User: The target is an acyl-CoA thioesterase from unclassified Bacillota.

Target sequence: MREITGVHRLRVRYNEADSMGVTYYANYLNWFTLGRTELLRDLGLPYAQLERAGLLLPVLEVHCRYLAPTAYDDPIRIETTLANLSRTRMGFRYRVYLETGPERLAAEGSTEHAFVDRHLRPIDVKKHFPAVWQRLSELVGS

Starting minibinder: MRVRVRQLGPDQLELTIRFSWEYIREHGLLTAARLARILREAPGQFPWPVRVTVDEERGLVAVERLPS

Expert: Every structure and binding outcome here is predicted rather than measured.

User: What do Q12→A and L29→F do to the binder?

Expert: Together they are expected to reduce affinity. Binder Q12, in strand 2, lies against target Y66 and L67 and hydrogen-bonds to the L67 backbone; alanine loses that bond and only grazes both. In the binder's loop, F29 keeps leucine's contacts with target L56 and P58. Binder V61 gains a backbone bond to target N27. Losing glutamine may be the cost, but neither change is isolated.

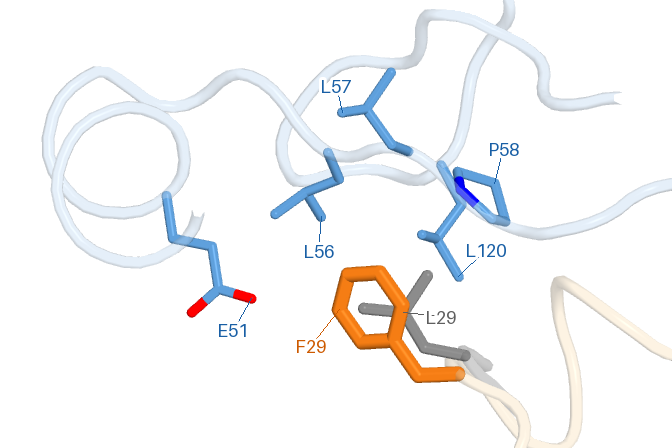
L29→F near target L56, P58 and L120, with the old side chain gray, the new one orange and target residues blue. The close-ups each come from a single predicted structure, whose polar contacts are dashed; only those that persist from model to model count as bonds in the text.

User: What about E64→L?

Expert: It is predicted to destabilize the complex severely, leaving no reliable binding pose. Binder E64, in strand 4, has no consistent target contact in the starting design, so contacts don't explain this. The position may need a polar side chain.

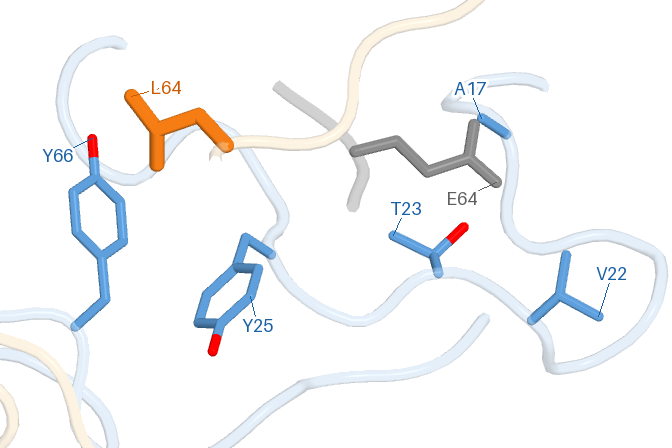
E64→L, overlaid on the incumbent's pose, near target A17, V22 and Y25.

User: And L35→H with L60→I?

Expert: The pair is expected to reduce affinity. Binder L35, in helix 2, rests against target L29, and the more polar histidine gives up that hydrophobic contact. In strand 4, binder residue 60 shifts from target N30 to N15. Either change could be responsible.

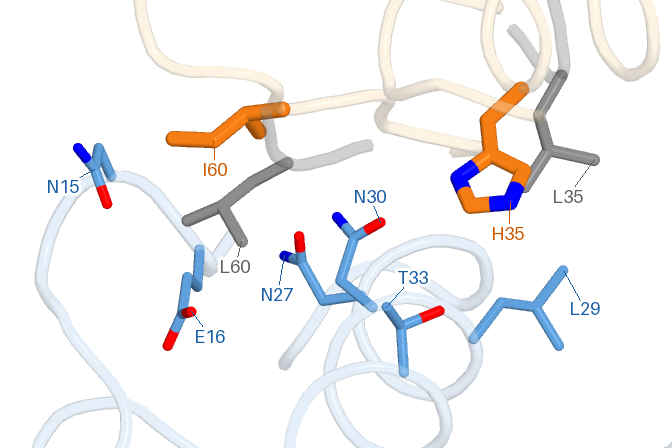
L35→H and L60→I near target N15, L29 and N30.

User: How does L30→F fare?

Expert: This variant is predicted to destabilize the complex. The binder's loop leucine touches target V59, whereas phenylalanine finds no lasting partner. The rigid ring may fit poorly there.

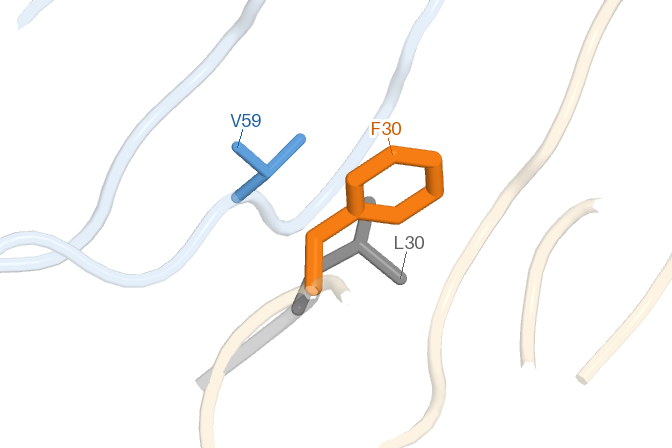
L30→F beside target V59.

User: What happens with L39→Y and E64→F?

Expert: They are expected to reduce affinity sharply, and the model finds no dependable pose. Neither binder L39, in helix 2, nor E64 holds a target contact beforehand. The result echoes leucine at 64, though tyrosine might also disturb the binder's fold.

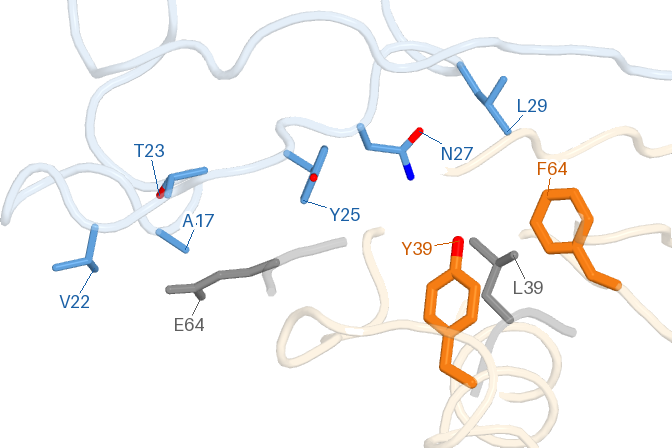
L39→Y and E64→F, overlaid on the incumbent's pose, near target A17, Y25 and L29.

User: What about I17→L with L29→M?

Expert: These are expected to enhance affinity, and the variant becomes the incumbent. Binder residue 17, in strand 2, keeps its backbone bond with target V62, and leucine adds packing against that valine. M29 preserves the contacts with target L56 and P58. The added hydrophobic fit is a plausible cause, though this pair alone can't establish it.

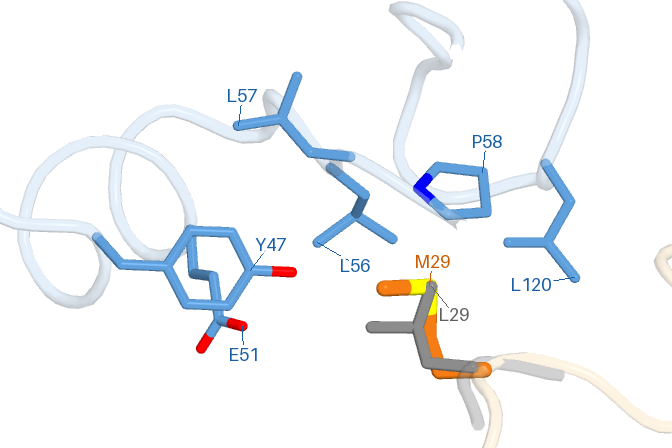
L29→M near target L56, P58 and L120.

User: And L39→A with E64→Q?

Expert: The combination is predicted to destabilize the complex greatly, with no trustworthy pose. In the new incumbent, binder E64 lies against target Y24 and the similarly charged D18. Glutamine should ease that repulsion, so contacts don't explain the loss. Binder L39 has no regular target partner, but shrinking it could undermine the fold.

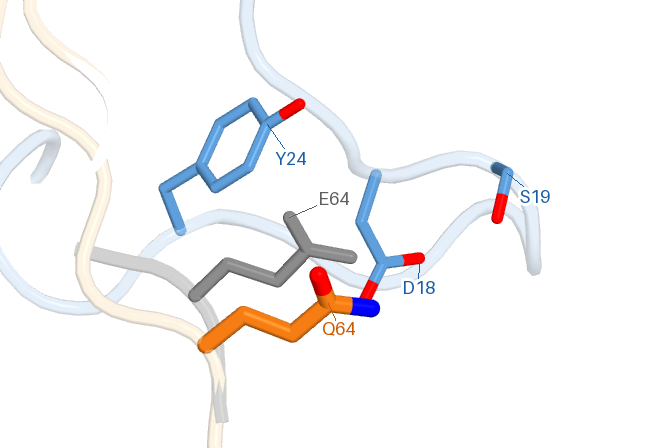
E64→Q, overlaid on the incumbent's pose, near target D18, S19 and Y24.

User: What do R18→T and E64→K do?

Expert: They are predicted to stabilize the complex, so both enter the incumbent. Binder K64 still meets target D18 and Y24, now without opposing negative charges. In strand 2, binder T18 gives up arginine's salt bridge to target E61 and only brushes L60 and E61. Relieving the repulsion may outweigh that loss, although the changes are not separated.

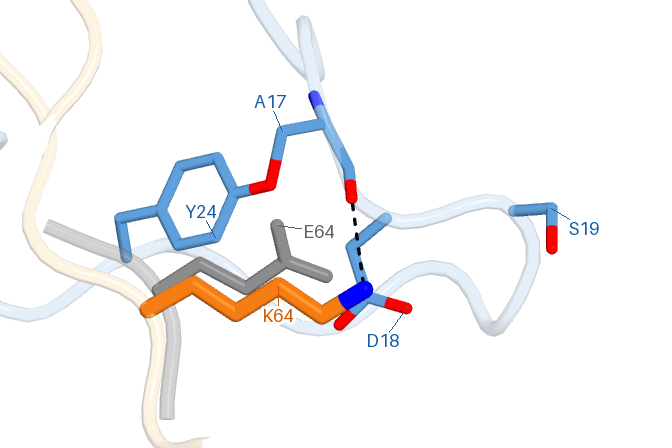
E64→K near target A17, D18 and Y24.

User: How about L17→W and D55→W?

Expert: These are expected to reduce affinity drastically; no convincing pose emerges. In the incumbent, binder L17 sits against target V62, and binder D55, in strand 3, touches target Y14. Tryptophan at 17 could crowd the paired strands, but either large ring might be responsible.

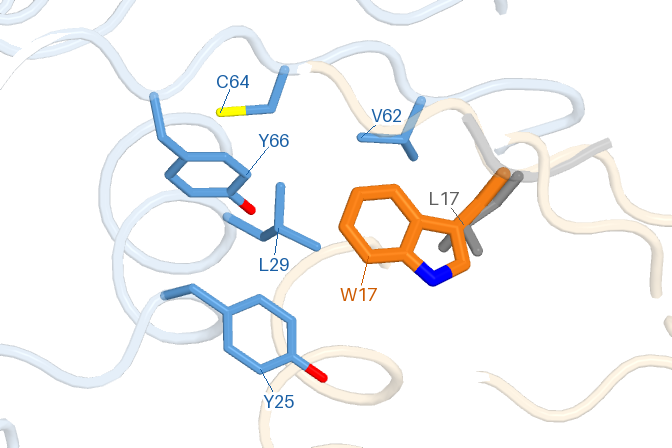
L17→W near target L29, V62 and C64.

User: What about W21→R with K64→E?

Expert: This variant is predicted to destabilize the complex strongly. Binder W21, in helix 1, covers a hydrophobic patch of target L60, A114, V116 and P122. Arginine retains only P122 and brings its positive charge near target R89. Binder E64 also restores the repulsion with target D18, so both changes plausibly contribute.

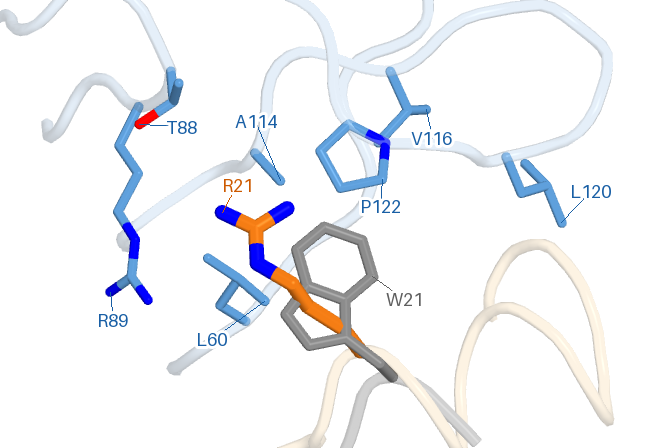
W21→R near target L60, R89, A114, V116 and P122.

User: And P43→S?

Expert: It is expected to enhance affinity and joins the incumbent. Neither proline nor serine at this position in the binder's helix 2 keeps contact with the target, although binder M29 now reaches target L120. Removing proline may relax the helix, but the contacts offer no direct explanation.

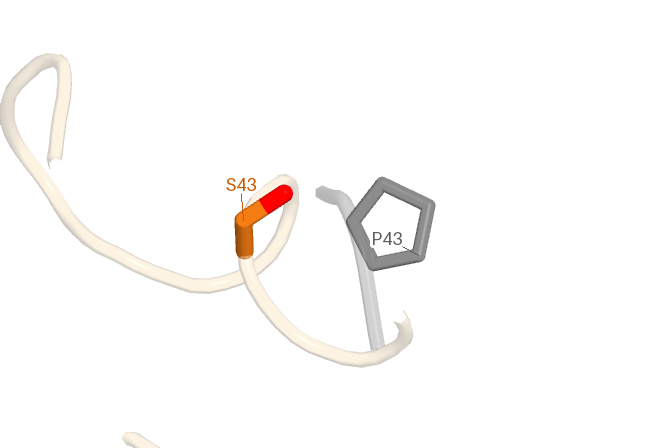
P43→S, with no target residue close enough to draw.

User: What does I24→W do?

Expert: It is predicted to destabilize the complex substantially. Binder I24, in helix 1, leans on target P58. Tryptophan keeps that contact, adds target V59 and hydrogen-bonds to its backbone, while binder K64 picks up target V22. These gains don't account for the outcome; the ring's bulk may strain the fit.

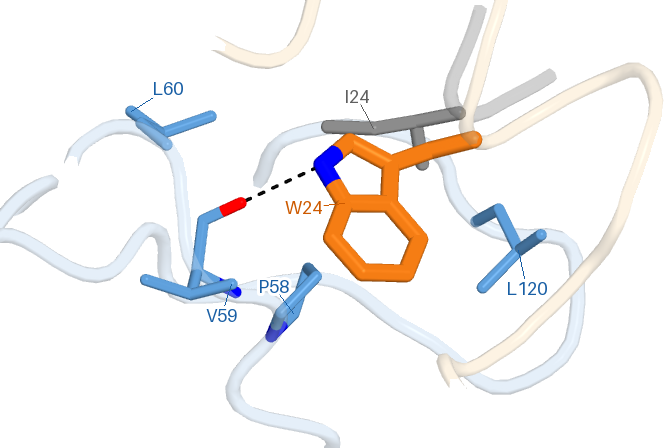
I24→W near target P58, V59 and L60.

User: How does G28→L fare?

Expert: The change is expected to reduce affinity considerably. The binder's loop glycine only skims target L120. Leucine engages target L56, P58 and L120, but binder M29 loses all three, while binder R25 reaches L120. Leucine seems to displace its neighbor, perhaps by reshaping a turn that needs glycine.

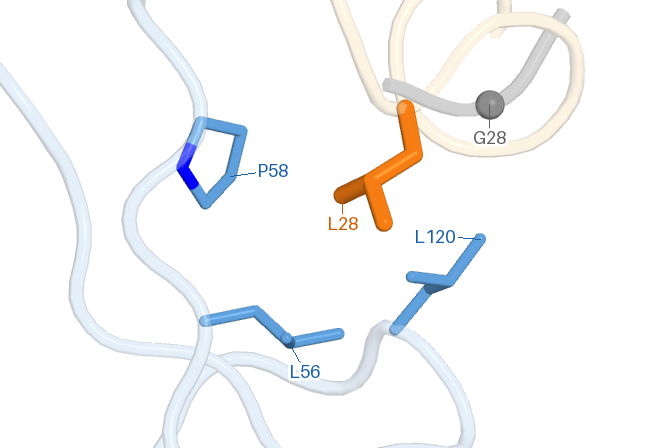
G28→L near target L56, P58 and L120.

User: What about M29→L?

Expert: It is expected to leave affinity essentially unchanged, so the incumbent keeps methionine. Leucine holds target L56 and P58 but misses L120, suggesting that last contact matters little. It also points to I17→L as the likelier source of their earlier joint gain.

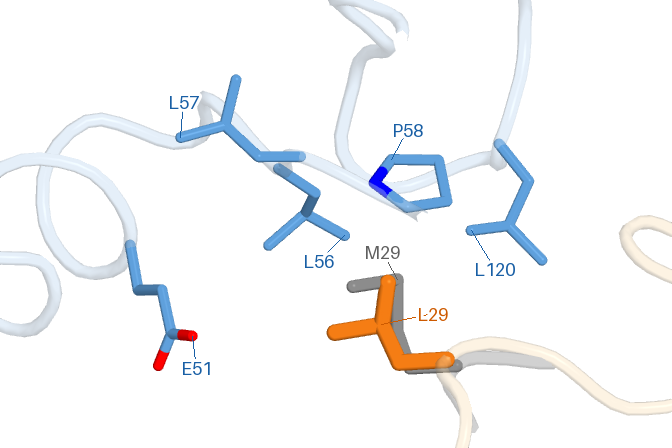
M29→L near target L56, P58 and L120.

User: And Q12→D with L30→A?

Expert: Together they are predicted to destabilize the complex markedly. Binder D12 forms a salt bridge with target R65 but loses the hydrogen bond to the target L67 backbone, and binder E14 stops resting against R65. Binder A30 drops leucine's now faint contact with target V59. Both variants replacing Q12 lose that bond, though each includes another change.

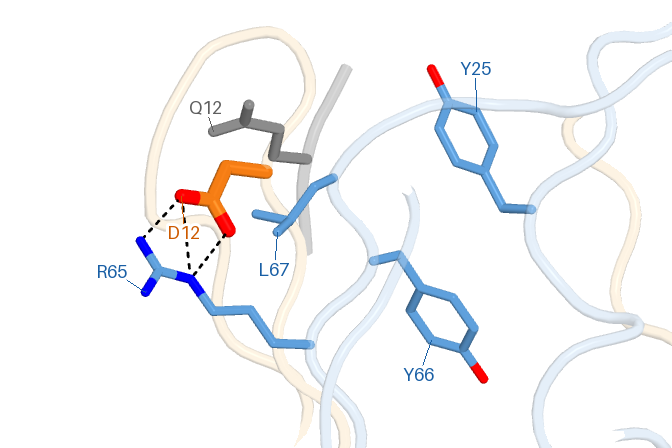
Q12→D near target R65, Y66 and L67.

User: What happens with L13→R and K64→E?

Expert: They are expected to reduce affinity steeply. In strand 2, binder R13 keeps the backbone bond with target Y66 but loses leucine's packing against it. Binder E64 exchanges lysine's contact with target A17 for an unfavorable approach to D18. Elsewhere, binder V61 gains target A26, and binder R58 nears the similarly charged target R13. Lost packing and repulsion may both matter.

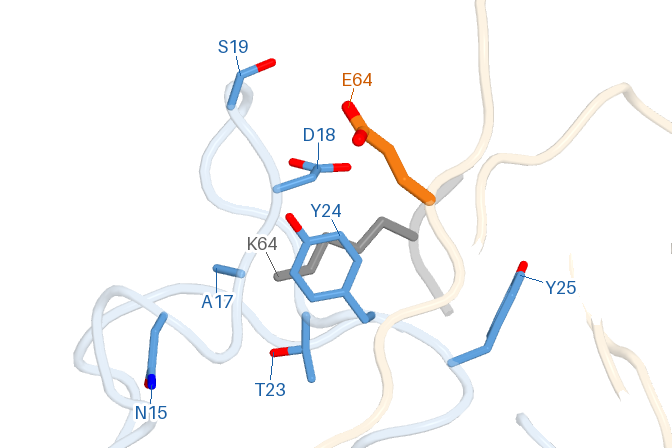
K64→E near target A17, D18 and Y24.

User: Which design is best overall?

Expert: The incumbent carrying I17→L, R18→T, L29→M, P43→S and E64→K. These changes are predicted to stabilize the complex greatly relative to the start, and its interface is modelled with confidence.

Final sequence: MRVRVRQLGPDQLELTLTFSWEYIREHGMLTAARLARILREASGQFPWPVRVTVDEERGLVAVKRLPS

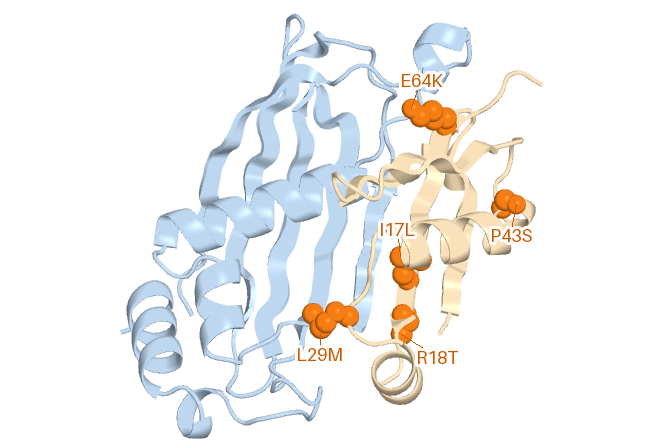
The final complex, with the target pale blue, the binder pale orange and side chains differing from the start as orange spheres.

User: What does this target want from a binder?

Expert: The predictions favor an extended strand, with binder L13, L15, L17 and F19 bonding through their backbones to target Y66, C64, V62 and L60. Leucines at 13 and 17 add hydrophobic packing, while binder Q12 and E14 hydrogen-bond to the target's L67 backbone and H63.

Beside that strand, they favor tryptophan at binder 21 over target L60, A114, V116 and P122, isoleucine at 24 against target P58, and methionine or leucine at 29 against target L56 and P58. Lysine appears to suit binder 64 near target D18, though it is only tested alongside other changes. Away from the interface, serine is preferred to proline at binder 43.

The predictions disfavor leucine at binder 28 or 64 and bulky rings at 24 or 30. Paired changes also suggest avoiding glutamate at 64, arginine at 13 or 21, and replacement of L39. Extra contacts alone do not ensure better predicted affinity.